# Side-chain swaps in a minibinder against acylphosphatase

The binder covered a surface of acylphosphatase formed by a helix, the loop preceding it, neighboring strands and the aromatic C-terminal tail. All structures and binding outcomes described here came from computation, not measurement.

Target sequence: MAQKTIRAVVSGRVQGVCFRAYTREAALRYGVKGWVRNLPDGSVEALVSGDADRVERMIAWLHQGPPSSRVSRVTLEEIEPPDEQFTAFEIRYW

Starting binder, 87 residues: MEGWKSLSRSQKKALADFLEDLAFYADRMPASIRRKFEEQLPELEKGMKARDLVEALRAFFGGLSAAEMIREIEELLAEVREDLRRQ

Co-folded model of the target and the binder:
């Protein structure tokens, strides 16, 4: 099906609540690839790539977040897929 | 385990993020997550006092039950977060 790649910035009480780990688990469940990281401003940034239907399900999940989070806003930008292929969904730290 | 206290604020934040995810995965660590943790260990060692932490984390991967791992990780995470709060 059609491929879609989005950059999401998730704001709210989203750091310190295992948001990144739950995001990776959701990505594996929905079958999307990419990465997630904490940003210095307290938000969480994710790049999500895969079949458009699956990416949309992932976006819906990002608006909800894990049980201990409070998602105030999800800012989305559709982007061109990078040349490198994602083989997994990763958490980035450094 | 005190080598981490000499890390910069950004390194301590990255360490806390790492420990949070390690605690989440302690009983079911996927190979890809393990590889990510191991890739980050050399950067922690560059902080000089982090060598003891790296050795402890390596023993942690190899020596503890899941319950022991979770307890140790959560205790260390709490210490790092308290230190960050004071800065």
């Amino acid at each position: 099906m059609a491929q879609k790649t989005i950059r999401a910035v998730v704001s709210g009480r989203v750091q310190g609540v295992c948001f990144r780990a739950y995001t990776r688990e959701a990505a594996l469940r929905y079958g999307v690839k990419g990465w997630v990281r904490n940003l210095p401003d307290g938000s969480v940034e994710a790049l999500v790539s895969g079949d458009a239907d699956r990416v949309e399900r992932m976006i819906a999940w990002l608006h909800q977040g894990p049980p201990s989070s409070r998602v105030s806003r999800v800012t989305l930008e559709e982007i061109e897929p990078p040349d490198e292929q994602f083989t997994a969904f990763e958490i980035r730290y450094w | 385990m005190e080598g981490w206290k000499s890390l910069s604020r950004s390194q301590k934040k990255a360490l806390a993020d790492f420990l949070e995810d390690l605690a989440f995965y302690a009983d079911r660590m996927p190979a890809s997550i393990r590889r990510k943790f191991e890739e980050q260990l050399p950067e922690l060692e560059k902080g000089m006092k982090a060598r003891d932490l790296v050795e402890a984390l390596r023993a942690f991967f190899g020596g503890l039950s899941a319950a022991e791992m979770i307890r140790e990780i959560e205790e260390l995470l709490a210490e790092v977060r308290e230190d960050l709060r004071r800065q």

Each mutant was compared with its parent sequence, the best design at that point. Swapped residues belong to the binder, and the partners they contacted belong to the target.

## Leucine in place of Lys13, serine in place of Asp21, histidine in place of Lys36

In helix 1, Lys13 hydrogen-bonded to target Gln15, while Asp21 paired with Arg20 and hydrogen-bonded to Tyr93. In helix 2, Lys36 formed a salt bridge with Glu90. With these swaps present, the predicted hold loosened greatly. No reliable binding arrangement emerged, possibly because two salt bridges were removed together.

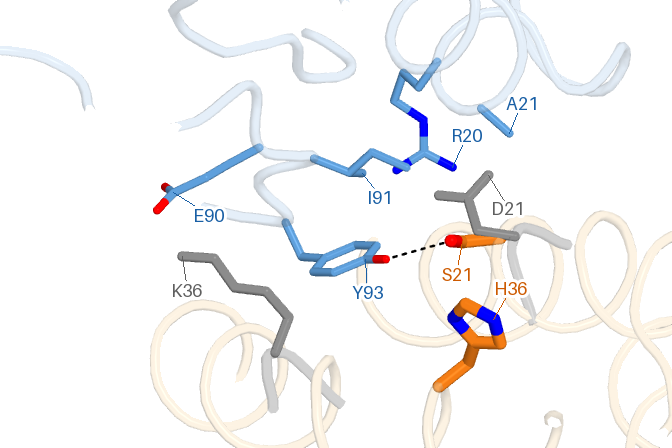
Serine and histidine in place of Asp21 and Lys36 near target Arg20, Glu90 and Tyr93, with old side chains gray, new ones orange and target residues blue. Only one of the repeated predictions is pictured each time, with dashes for its possible hydrogen bonds; the discussion ignores those that don't recur across predictions.

## Phenylalanine in place of Met29

Met29, in the loop after helix 1, had no lasting target contact. The swap strongly favored predicted binding and was kept. Phe29 only grazed target Glu25, but binder Gln40 and Glu43 gained contacts with Tyr93, while Leu44 left Trp94. The rigid ring may have adjusted how helix 2 sat.

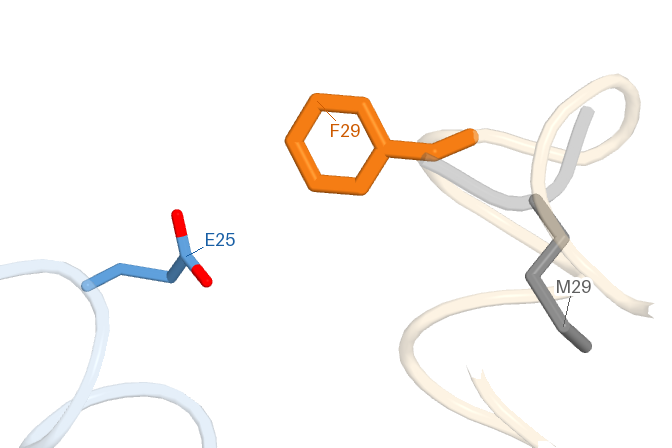
Phenylalanine in place of Met29 near target Glu25, with the old binder superimposed on the new pose.

## Glutamine in place of Glu43

Glu43, in helix 2, lay against target Tyr93, hydrogen-bonded to Trp94 and approached the similarly charged Glu90. Versus the parent sequence, the mutant was predicted to bind about equally well and was not retained. Gln43 preserved both aromatic contacts and hydrogen-bonded to Glu90, suggesting that the repulsion had cost little.

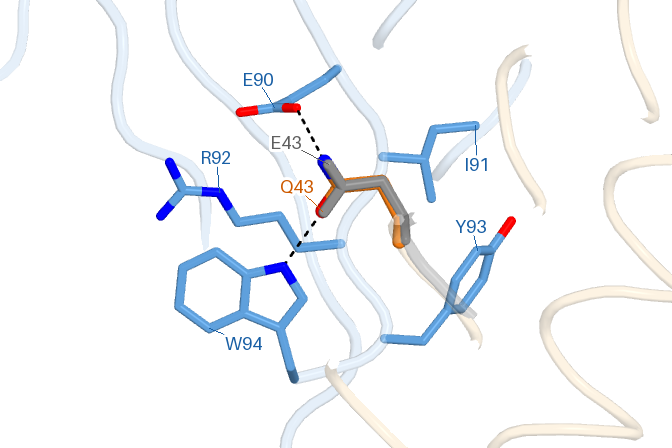
Glutamine in place of Glu43 beside target Glu90, Tyr93 and Trp94.

## Tyrosine in place of Phe24, methionine in place of Arg28, threonine in place of Leu53

In helix 1, Phe24 rested on target Cys18, Ala21, Tyr22 and Glu25, and Arg28 hydrogen-bonded to Tyr22. Leu53, in helix 3, made no target contact. Given these swaps, the modelled hold weakened sharply. Tyr24 retained the ring's contacts, while Met28 and Thr53 had none. Added polarity may have suited the patch, or the binder's own packing, poorly.

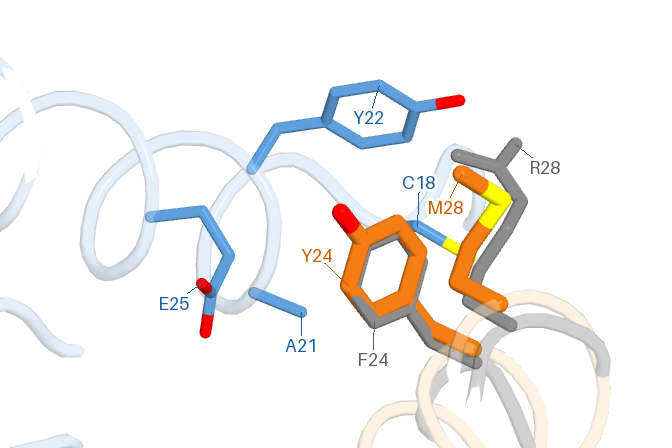
Tyrosine and methionine in place of Phe24 and Arg28 near target Cys18 and Tyr22.

## Asparagine in place of Glu20, tryptophan in place of Phe24, serine in place of Arg28, tyrosine in place of Arg81

Glu20, in helix 1, bound target Arg20 and the Cys18 backbone. Phe24 and Arg28 met Tyr22, and Arg81 in helix 4 brushed Gly16. The swaps strongly disfavored predicted binding. No dependable complex resulted, perhaps reflecting the lost acid or the bulkier ring.

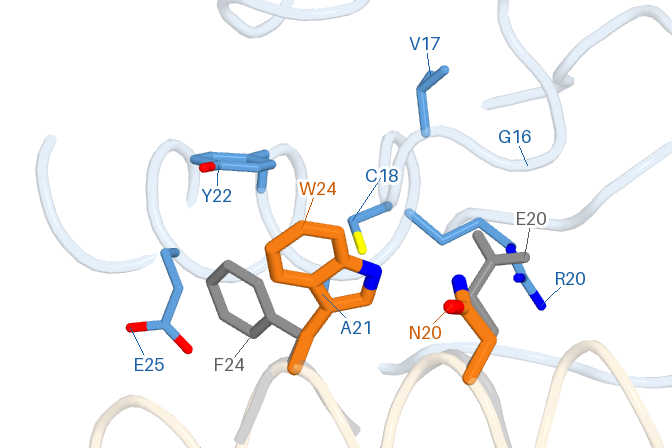
Asparagine and tryptophan in place of Glu20 and Phe24, overlaid on the earlier pose near target Cys18, Arg20 and Tyr22.

## Tryptophan in place of Tyr25, methionine in place of Arg28, tyrosines in place of Lys36 and Glu43

Tyr25, in helix 1, hydrogen-bonded to target Arg24 and Glu25, and Arg28 to Tyr22. Lys36 lay near Arg24, and Glu43 met the tail. Versus the parent sequence, computed binding was far worse. Placement was uncertain; three larger rings may have crowded the interface.

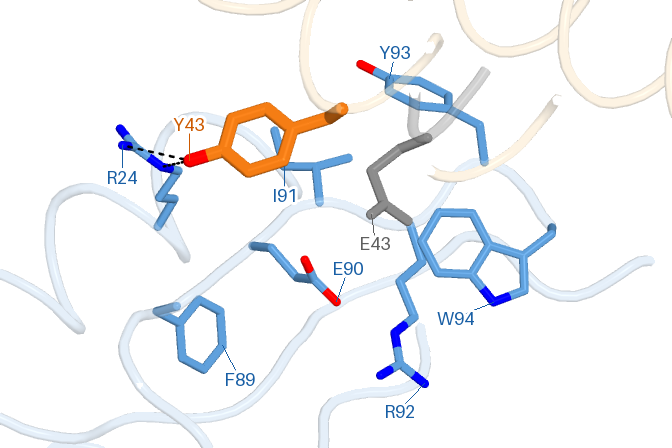
Tyrosine in place of Glu43 near target Glu90, Tyr93 and Trp94.

## Glutamate in place of Lys13, glutamine in place of Asp17, phenylalanine in place of Tyr25, serine in place of Glu43

Asp17, in helix 1, engaged target Arg20, Asn38 and Tyr93. Lys13 hydrogen-bonded to Gln15, Tyr25 to Arg24 and Glu25, and Glu43 to Trp94. Once these were swapped, the expected hold slackened greatly. The binder found no clear position, plausibly because several polar links were disturbed.

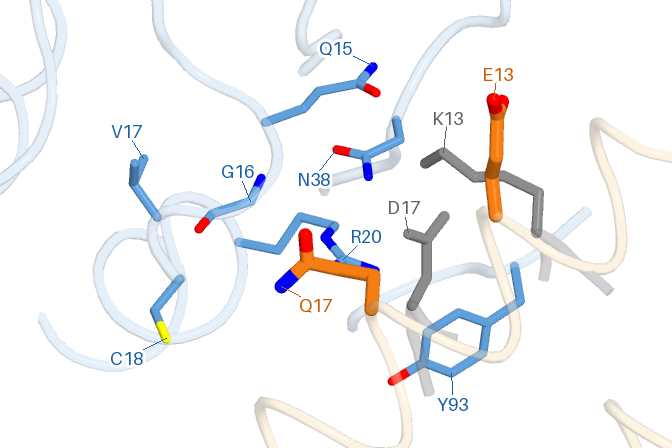
Glutamate and glutamine in place of Lys13 and Asp17, overlaid on the earlier pose near target Gln15, Arg20 and Asn38.

## Lysine in place of Glu20, tyrosine in place of Lys46, asparagine in place of Arg81

Glu20 paired with target Arg20, Lys46 in helix 2 leaned on Trp94, and Arg81 grazed Gly16. This combination heavily disfavored modelled binding. New contacts could not be assigned, but binder Lys20 would probably repel target Arg20.

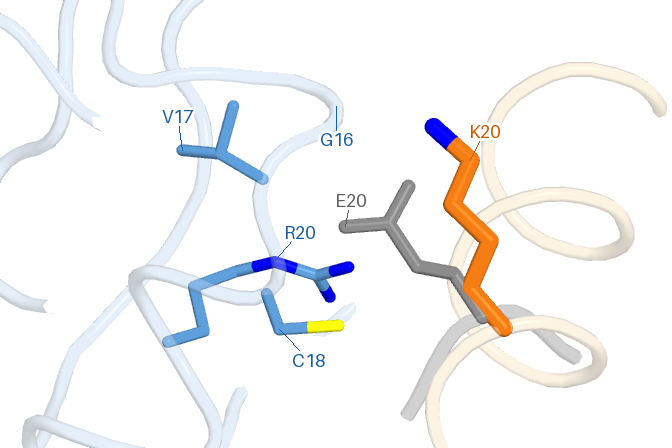
Lysine in place of Glu20 near target Cys18 and Arg20.

## Valine in place of Phe18, leucines in place of Phe24 and Arg28

Along helix 1, Phe18 touched target Tyr93, Phe24 covered the Ala21 patch, and Arg28 reached Tyr22. Against the parent sequence, predicted binding was much poorer. The complex was ill-defined; smaller aliphatic groups perhaps failed to fill the space the rings left.

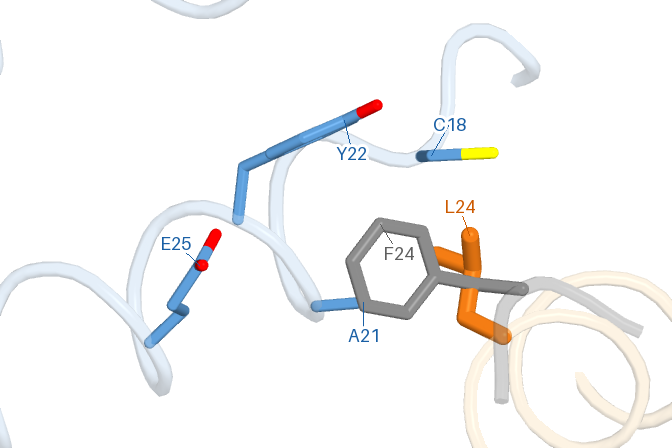
Leucine in place of Phe24 near target Cys18, Ala21 and Tyr22.

## Tyrosine in place of Glu20, tryptophan in place of Gln40, valine in place of Gly47, threonine in place of Arg81

Glu20 engaged target Cys18 and Arg20, and Arg81 skimmed Gly16. In helix 2, Gln40 hydrogen-bonded to Tyr93 and Gly47 brushed the tail. With these swaps, the computed hold loosened severely. No trustworthy arrangement appeared, possibly owing to the lost salt bridge and added bulk.

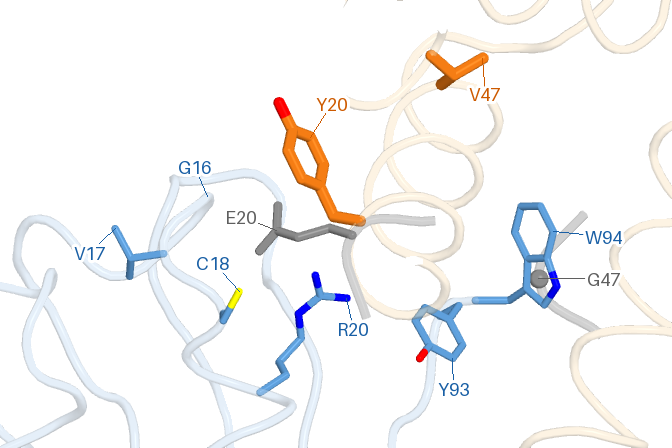
Tyrosine and valine in place of Glu20 and Gly47 near target Arg20, Tyr93 and Trp94.

## Glutamate in place of Arg81

Arg81 made only glancing contact with target Gly16. This swap strongly disfavored predicted binding. Glu81 had no stable partner and the binder shifted, losing the Asp17 salt bridge to Arg20 and the Gln40 bond to Tyr93, although Arg28 gained a bridge to Glu25. The charge reversal probably acted indirectly.

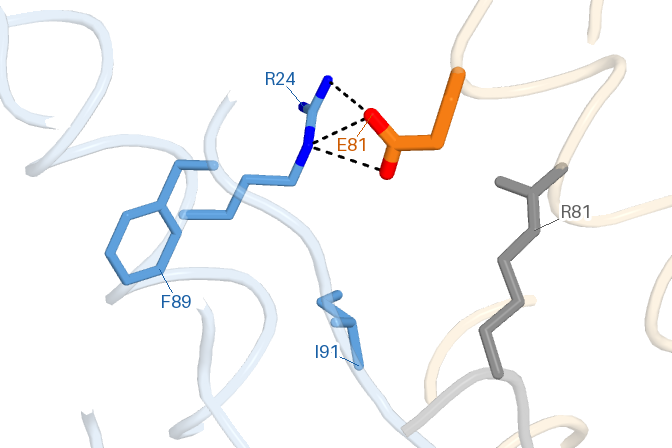
Glutamate in place of Arg81, with the old binder superimposed on the new pose and target Arg24, Phe89 and Ile91 drawn.

## Arginine in place of Ser32, glutamate in place of Lys36, isoleucine in place of Glu39, glutamine in place of Glu43

Along helix 2, Ser32 had no partner, Lys36 and Glu39 lay near target Arg24, and Glu43 met the tail. Versus the parent sequence, the mutant was predicted to bind better, and all four swaps were kept. Arg32 formed a salt bridge with Glu25 and Glu36 with Arg24, though each also neighbored a like charge. Ile39 grazed Arg24, and Gln43 maintained the tail contacts. Charge pairing plausibly helped, but was not tested alone.

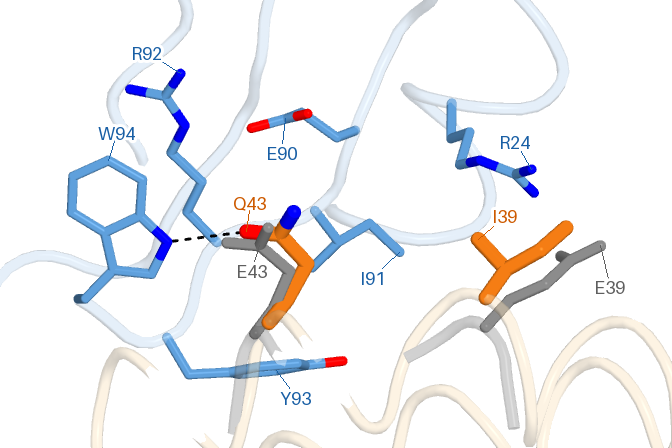
Isoleucine and glutamine in place of Glu39 and Glu43 near target Arg24, Tyr93 and Trp94.

## Aspartate in place of Glu20, arginine in place of Asp21, glutamate in place of Arg28

Glu20 and Asp21 both paired with target Arg20, while Arg28 hydrogen-bonded to Tyr22. When these swaps were present, the predicted grip weakened greatly. The binder lacked a convincing placement, perhaps because shortening one acid and reversing another dismantled the cluster around Arg20.

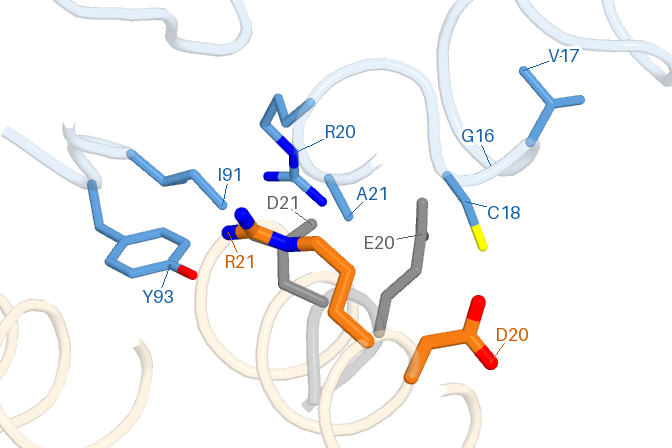
Aspartate and arginine in place of Glu20 and Asp21, overlaid on the earlier pose near target Arg20 and Tyr93.

## Tyrosine in place of Phe18, glutamine in place of Asp21, valine in place of Phe24, arginine in place of Lys46

Phe18 touched target Tyr93, Asp21 paired with Arg20, Phe24 covered Ala21 and Tyr22, and Lys46 met Trp94. The swaps strongly disfavored computed binding. Tyr18 still touched Tyr93 and Arg46 gained a bridge to Glu90, but Gln21 lacked its predecessor's salt bridge and Val24 contacted only the Cys18 loop. The binder shifted, and Asp17 lost hydrogen bonds, suggesting that helix 1 had been unseated.

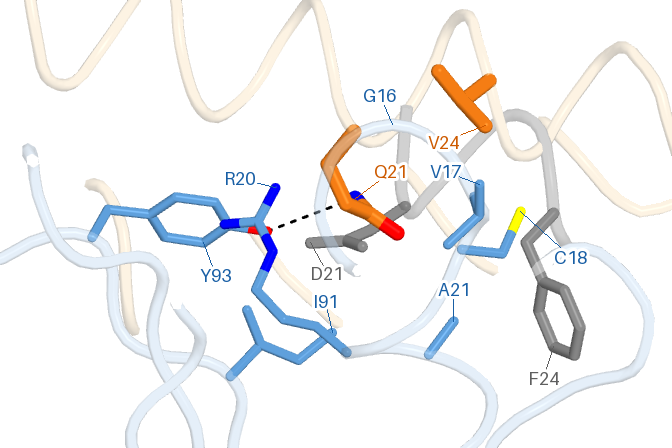
Glutamine and valine in place of Asp21 and Phe24 near target Cys18, Arg20 and Tyr93.

## Glutamate in place of Arg35

Arg35, in helix 2, had no persistent target contact. Relative to the parent sequence, predicted binding was about equal, and the swap was dropped. Glu35 also lacked a partner, which probably explains the tolerance.

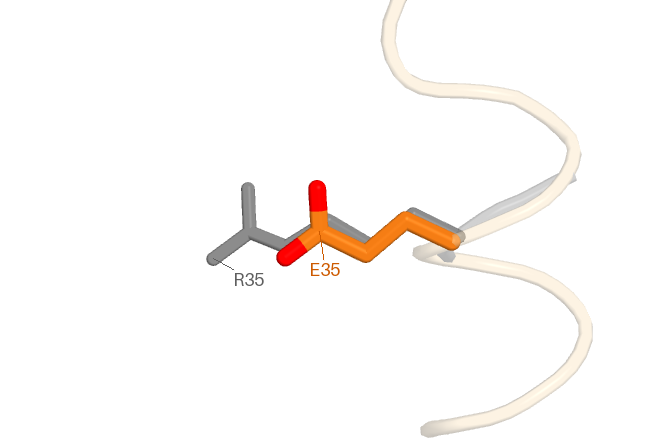
Glutamate in place of Arg35, with no target residue near enough to draw.

## Threonine in place of Ala14, phenylalanine in place of Arg28, serine in place of Gly63

Ala14 in helix 1 grazed target Tyr93, Arg28 hydrogen-bonded to Tyr22, and Gly63 in helix 3 had no partner. With all three swaps, the modelled hold tightened, and they were carried forward. Thr14 settled against Tyr93, Phe28 brushed Tyr22, Ser63 remained unengaged, and binder Glu20 gained packing against Cys18. Closer packing may have helped, and the Arg28 hydrogen bond appeared dispensable.

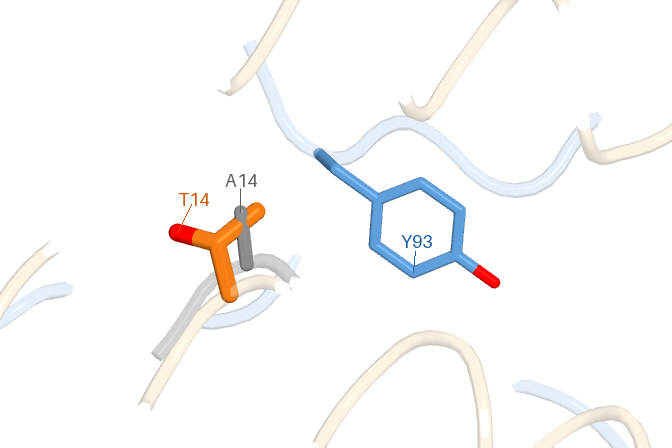
Threonine in place of Ala14 beside target Tyr93.

## Alanines in place of Glu38 and Gln40, lysine in place of Ala66

Gln40 now rested on target Ile91, whereas Glu38 (helix 2) and Ala66 (helix 4) lacked partners. The swaps had a roughly neutral influence on predicted binding and were not kept. Only Ala40 reached the target, grazing Tyr93, so the Gln40 contact probably contributed little.

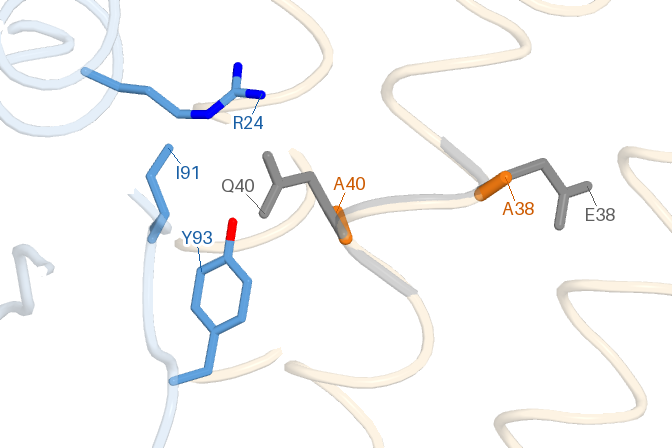
Alanines in place of Glu38 and Gln40, with target Arg24, Ile91 and Tyr93.

## Arginine in place of Thr14, phenylalanine in place of Tyr25, leucine in place of Phe29, alanine in place of Gly47

Thr14 met target Tyr93, Tyr25 hydrogen-bonded to Arg24 and Glu25, Phe29 lay against Glu25, and Gly47 skimmed the tail. Versus the parent sequence, expected binding was far worse. Phe25 contacted Ala21, Glu25 and Ile91 without hydrogen bonds, Arg14 only grazed Tyr93, and Leu29 and Ala47 lost contact. The missing hydroxyl and reduced packing at positions 14 and 29 may both have mattered.

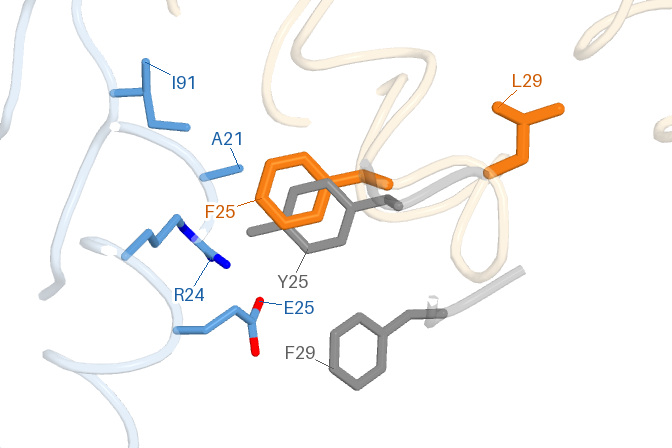
Phenylalanine and leucine in place of Tyr25 and Phe29 near target Arg24, Glu25 and Ile91.

## The resulting binder

The best design carried Thr14, Phe28, Phe29, Arg32, Glu36, Ile39, Gln43 and Ser63. It was predicted to bind far better than the starting binder, through a confidently modelled interface.

Final sequence: MEGWKSLSRSQKKTLADFLEDLAFYADFFPARIRREFEIQLPQLEKGMKARDLVEALRAFFGSLSAAEMIREIEELLAEVREDLRRQ

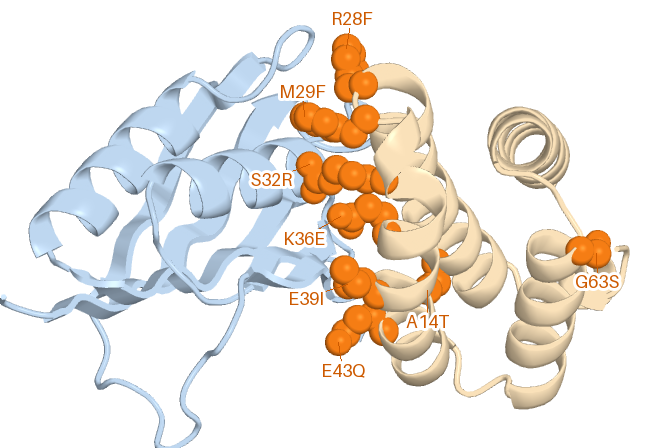
The final complex, with the target pale blue, the binder pale orange and swapped side chains as orange spheres.

## What the predictions favored

Helix 1 carried most of the interface. The predictions favored acids at binder positions 17, 20 and 21 around target Arg20, phenylalanine at 24 over Cys18, Ala21 and Tyr22, and tyrosine at 25 for hydrogen bonds to Arg24 and Glu25. The target's aromatic tail was best served by binder Thr14 and Phe18 against Tyr93, with Gln43 and Lys46 at Trp94. Binder Phe29 gave the clearest single gain, and Arg32 with Glu36 complemented the charges on the target helix.

The predictions argued against removing the helix 1 acids, altering the rings at binder positions 24 and 25, or placing glutamate at 81. Only the last of these warnings rested on an isolated swap.